The target was a cupin domain-containing protein from Haloprofundus. The site combined acidic loops with strands bearing aromatic and aliphatic side chains, and the binder was an antibody Fv.

Target sequence: MYSRINLADVDAHEADVADAHVKPVGYHLRPAQMRPNVWTFERGESTPSHYQEQQEELYAVLDGRFEFRIEDETLELVPDDYVVVEPQARRRLTAVESGTVLVVGAPNVKDDGVVLDEE

Starting binder: VH: QVQLVQSGAEVKETGESLNISCKVSGNSFIHYWISWVRQMPGNGLEWMGRILGVDSVTNYRPSFQGHVTISADKSTSTAYLQWRSLKASDTAMYYCARKDTRFSGFLAAVGGLDIWGQGTMVTVSS VL: EIVMTQSPLTLPVTPGAPASISCRSSQSYKSRYLSKLRDWYLQKPGQSPQLLIYLVSKRASGVPDRFSGSGSGTDFTLKISRVEAEDVGVYYCMQNTKISDFGQGTRLEIK

H: and L: mark the binder's heavy and light chains, target residues carry no prefix, and numbering runs sequentially along each chain. All structures and outcomes were computed, and none was confirmed by experiment. Each variant was compared with the baseline, the best design up to that point.

## Variant 1: L:S31R and L:K36R

In CDR-L1, L:S31 hydrogen-bonded to D19 and L:K36 grazed E14. These mutations were predicted to strengthen the interaction, and both entered the baseline. L:R36 formed a salt bridge with E14 and a hydrogen bond to the A15 backbone, while L:R31 bonded to S46 but sat near the like-charged R92. Arginine's reach into the acidic loop plausibly helped, though neither mutation was tested alone.

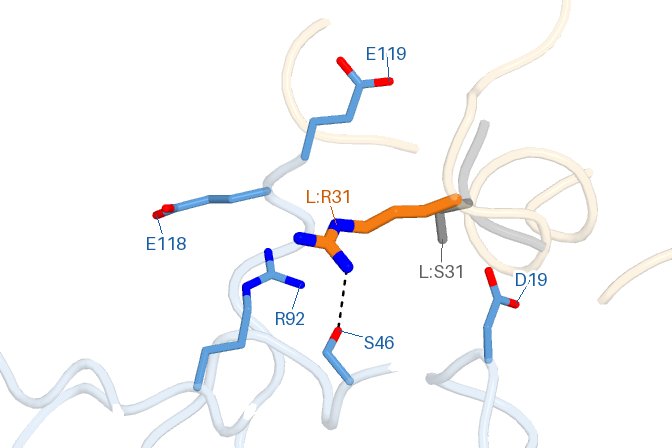
L:S31R is shown with D19, S46 and R92, with the old side chain gray, the new one orange and target residues blue. Throughout, dashed lines are the polar contacts of just the one model drawn; a bond that most other predictions lack is treated as absent in the text.

## Variant 2: H:V54L and L:L37R

H:V54 in CDR-H2 only brushed Y51, and L:L37 in CDR-L1 had no lasting contact. In this variant, the modelled interaction was greatly strengthened, and both mutations were kept. H:L54 packed against Y51, while L:R37 bonded to the D16 backbone and paired with E118. Each longer side chain seemed to reach a suitable partner, one aromatic and one acidic.

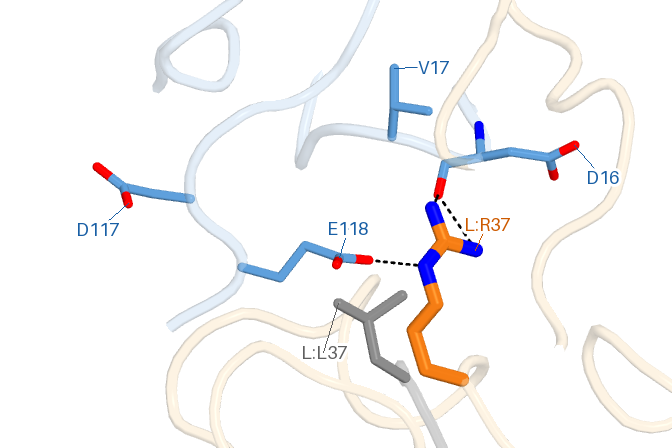
L:L37R is shown with D16, V17, D117 and E118.

## Variant 3: H:R50Y and H:T101K

H:R50 in CDR-H2 bonded to the L116 backbone and paired with E118, while H:T101 in CDR-H3 held V115 through packing and hydrogen bonds. The variant was predicted to bind far less tightly than the baseline and was dropped. H:Y50 lost touch with the target, and H:K101 gained a salt bridge with E118 but gave up a bond to V115. The new charge pair apparently could not cover those losses.

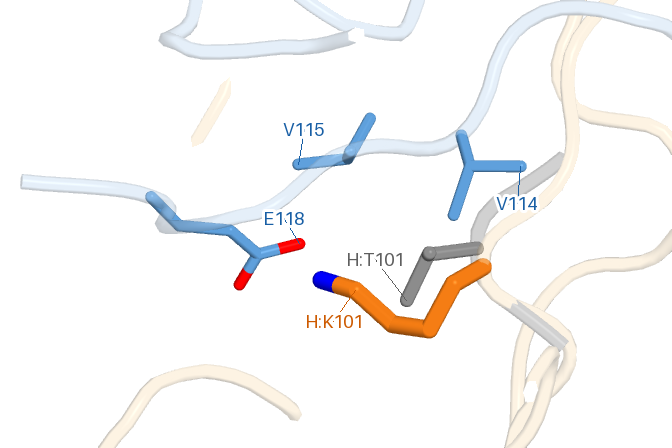
H:T101K is shown with V114, V115 and E118.

## Variant 4: H:S104H and H:L107G

In CDR-H3, H:S104 bonded to the side chain and backbone of D111, and H:L107 skimmed D16 and Y27. The pair hurt predicted binding badly and was discarded. H:H104 packed on K110 and D111 but kept only the backbone bond, and H:G107 made little contact. A small hydroxyl may suit D111 better, and glycine may have loosened the loop.

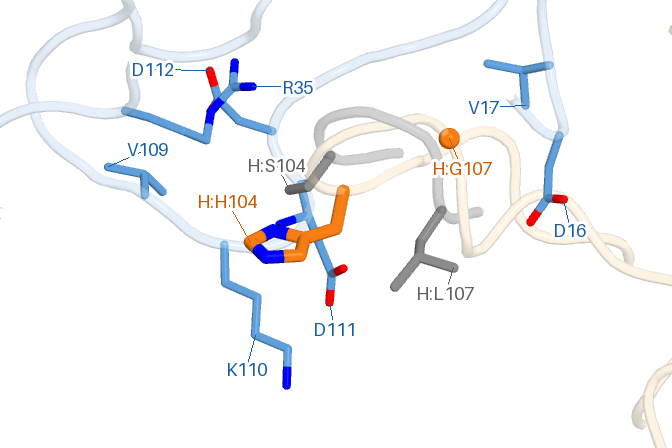
H:S104H and H:L107G are shown with D16, V17, K110 and D111.

## Variant 5: H:F106Y and L:N96Q

H:F106 in CDR-H3 packed among H13, A15, V22, P24 and Y27, while L:N96 in CDR-L3 grazed E118. With these mutations, the complex was expected to be much less stable, so the baseline stayed. H:Y106 lost Y27, and L:Q96 made no lasting contact. A hydroxyl may fit this largely nonpolar patch poorly, but these modest changes hardly explained so large a drop.

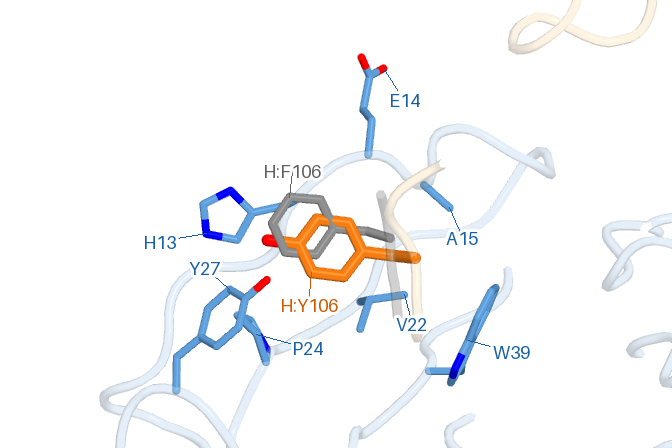
H:F106Y is shown with H13, A15, V22, P24 and Y27.

## Variant 6: H:W33V and L:R31S

H:W33 in CDR-H1 packed on L116 and bonded to the V115 backbone, while L:R31 lay near R92 and now bonded to the E119 backbone. These mutations sharply weakened the predicted interaction and were rejected. L:S31 recovered its original bond to D19, but H:V33 no longer reached the target. Losing tryptophan's broad ring was a plausible cost, though the reversion may also have contributed.

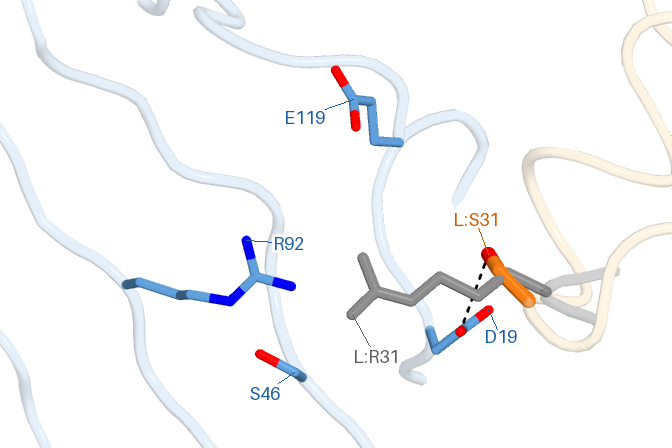
L:R31S is shown with D19, S46, R92 and E119.

## Variant 7: H:L52Y and L:T97Y

H:L52 in CDR-H2 lightly touched Y51 and L116, and L:T97 in CDR-L3 packed on E118. In this variant, the computed interaction was much weakened, and neither mutation was kept. H:Y52 merely brushed V114 and V115, while L:Y97 retained E118 and bonded to the E119 backbone. H:H31 lost its hold on Y51, as in several earlier variants, but the new side chains' contacts offered no clear explanation.

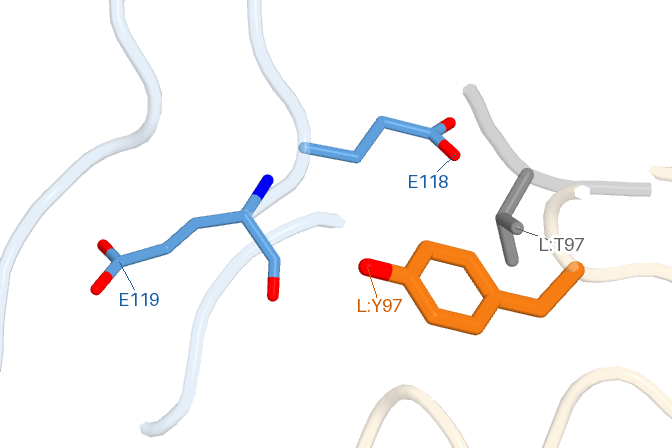
L:T97Y is shown with E118 and E119.

## Variant 8: H:L107D and L:L55I

H:L107 and the CDR-L2 residue L:L55 both grazed D16, and the former also Y27. The variant was expected to bind less tightly than the baseline and was set aside. H:D107 bonded to H13 but sat near D16, L:I55 lost contact, and H:F106 shifted from H13, P24 and Y27 toward V17 and A18. Repulsion between the aspartates may have disturbed the loop.

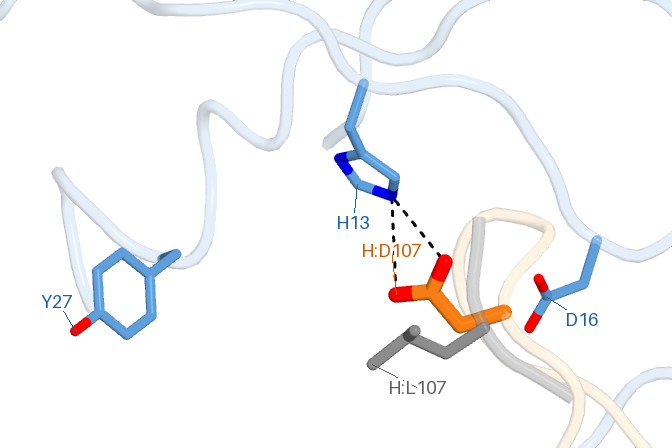
H:L107D is shown with H13, D16 and Y27.

## Variant 9: H:K99G and L:Y33D

H:K99 in CDR-H3 paired with E118, while L:Y33 in CDR-L1 packed on V17 and A18 and bonded through its backbone to D19. The mutations greatly hurt modelled binding and were not retained. H:G99 lost the salt bridge, and L:D33 placed a negative charge beside D19. Both made the binder more negative, probably a poor match for this acidic surface.

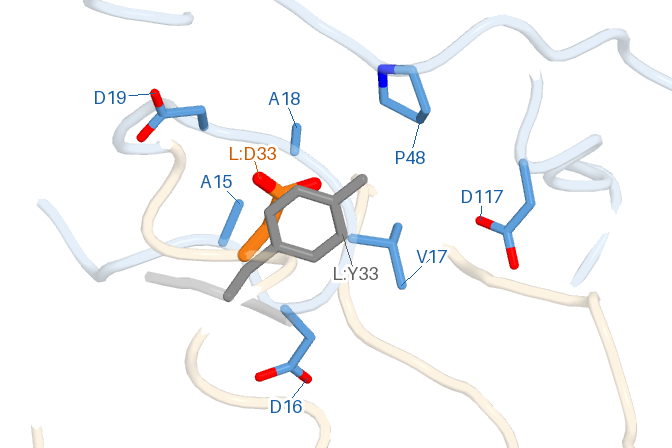
L:Y33D is shown with V17, A18 and D19.

## Variant 10: H:G105S and H:F106N

In CDR-H3, H:G105 skimmed V22, N37 and W39, beside the extensively packed H:F106. With both mutations, the complex was predicted to be less stable, and the baseline stood. H:S105 gained hydrogen bonds to N37 and W39, but H:N106 was left with only a bond to Y27. The polar contacts apparently did not replace the ring's packing.

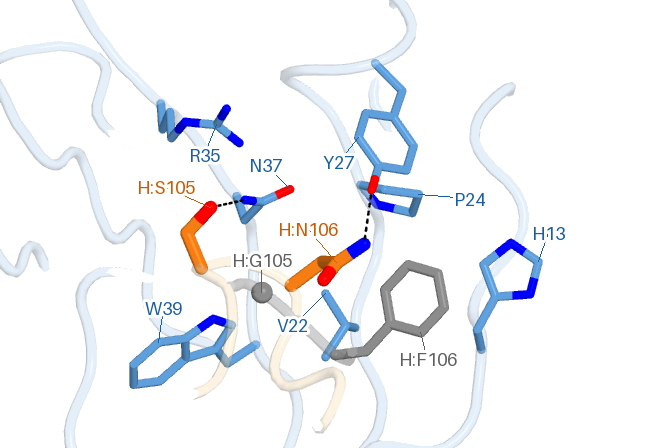
H:F106N and H:G105S are shown with V22, P24, Y27, N37 and W39.

## Variant 11: H:L52F and H:L107K

H:L52 had only glancing contact with Y51 and L116, as did H:L107 with D16 and Y27. These mutations strengthened the predicted interaction and joined the baseline. H:F52 packed on Y51, V114 and L116, which the earlier tyrosine had not achieved, suggesting that a wholly nonpolar ring fitted better. H:K107 touched the target lightly, though its charge may have suited nearby D16 and D111.

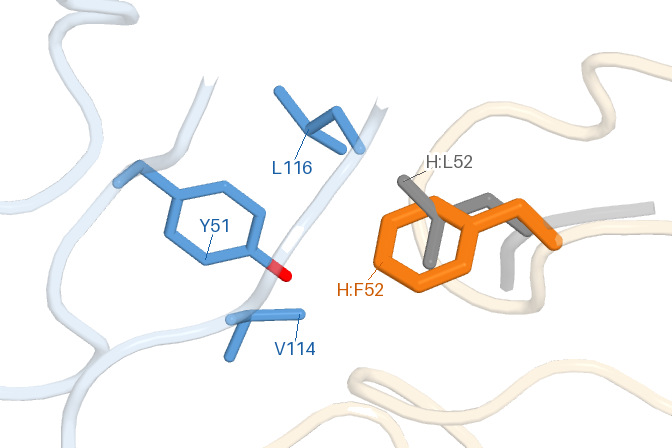
H:L52F is shown with Y51, V114 and L116.

## Variant 12: H:K99T and H:G105A

H:K99 still paired with E118, and H:G105 brushed V22, N37 and W39. In this variant, the modelled interaction was greatly weakened, so both mutations were dropped. H:T99 made no lasting contact, and H:A105 added none. As with glycine at H:99, losing the salt bridge was a likely cost.

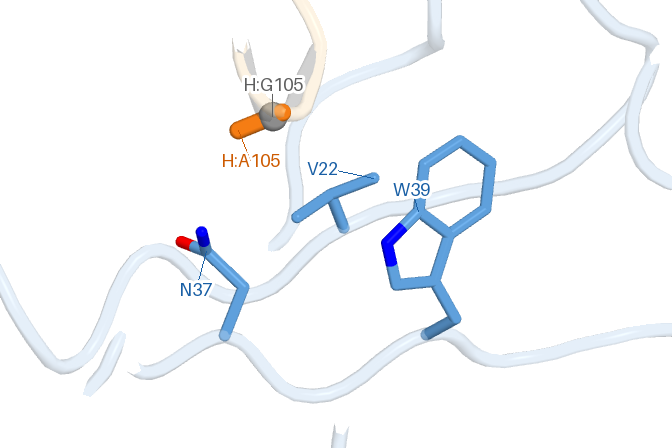
H:G105A is shown with V22, N37 and W39.

## Variant 13: H:F103I and L:R32Y

H:F103 in CDR-H3 packed on V17, H50, G113 and V115, while L:R32 in CDR-L1 packed on D19 and paired with E45. The variant was predicted to bind far less tightly and was discarded. H:I103 kept its backbone bonds to D112 and G113 but lost H50, and L:Y32 retained only a backbone bond to D19. Both the ring and the charge may have mattered.

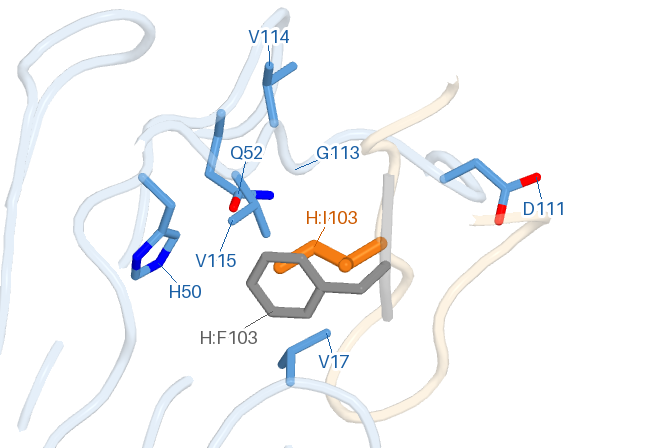
H:F103I is shown with V17, H50, G113 and V115.

## Variant 14: H:S104K and H:A109H

In CDR-H3, H:S104 hydrogen-bonded to D111 and H:A109 packed against it. The pair severely hurt computed binding and was rejected. H:H109 bonded to D111, but H:K104 left it for the positively charged R35 and K110, and the salt bridges from H:R50 and H:K99 to E118 disappeared. Like histidine, lysine may have been too bulky for the serine's place.

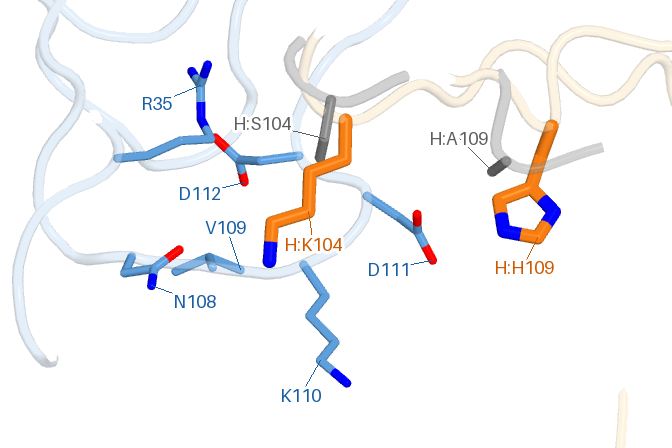
H:S104K and H:A109H are shown with R35, K110 and D111.

## The final design

The best design was variant 11, carrying H:L52F, H:V54L, H:L107K, L:S31R, L:K36R and L:L37R. It was predicted to bind far better than the start, with a confidently modelled interface.

Final binder: VH: QVQLVQSGAEVKETGESLNISCKVSGNSFIHYWISWVRQMPGNGLEWMGRIFGLDSVTNYRPSFQGHVTISADKSTSTAYLQWRSLKASDTAMYYCARKDTRFSGFKAAVGGLDIWGQGTMVTVSS VL: EIVMTQSPLTLPVTPGAPASISCRSSQSYKRRYLSRRRDWYLQKPGQSPQLLIYLVSKRASGVPDRFSGSGSGTDFTLKISRVEAEDVGVYYCMQNTKISDFGQGTRLEIK

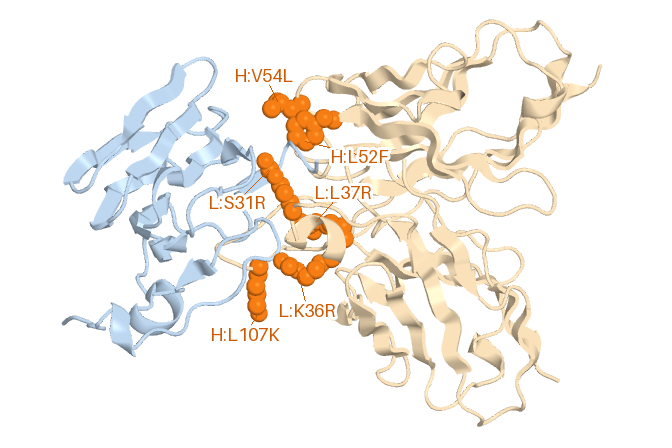
The whole final complex is shown with the target pale blue, the binder pale orange and side chains that differ from the start as orange spheres.

## What the target wanted

Mutations always came in pairs, so preferences at single positions remained inferences. The predictions favored positive side chains facing the target's acids: H:R50 and H:K99 at E118, L:R36 at E14, L:R32 at E45 and L:R37 near D16. They favored nonpolar packing from H:F103 against V17, H50 and V115, from H:F106 against V22, P24 and Y27, from H:F52 and H:L54 against Y51, and from L:Y33 against V17 and A18. Small hydroxyl side chains suited H:101 beside V115 and H:104 beside D111.

The predictions argued against acids near D16 or D19, bulk at H:104, polar replacements for H:F106, shrinking H:W33 or H:F103, and giving up established salt bridges.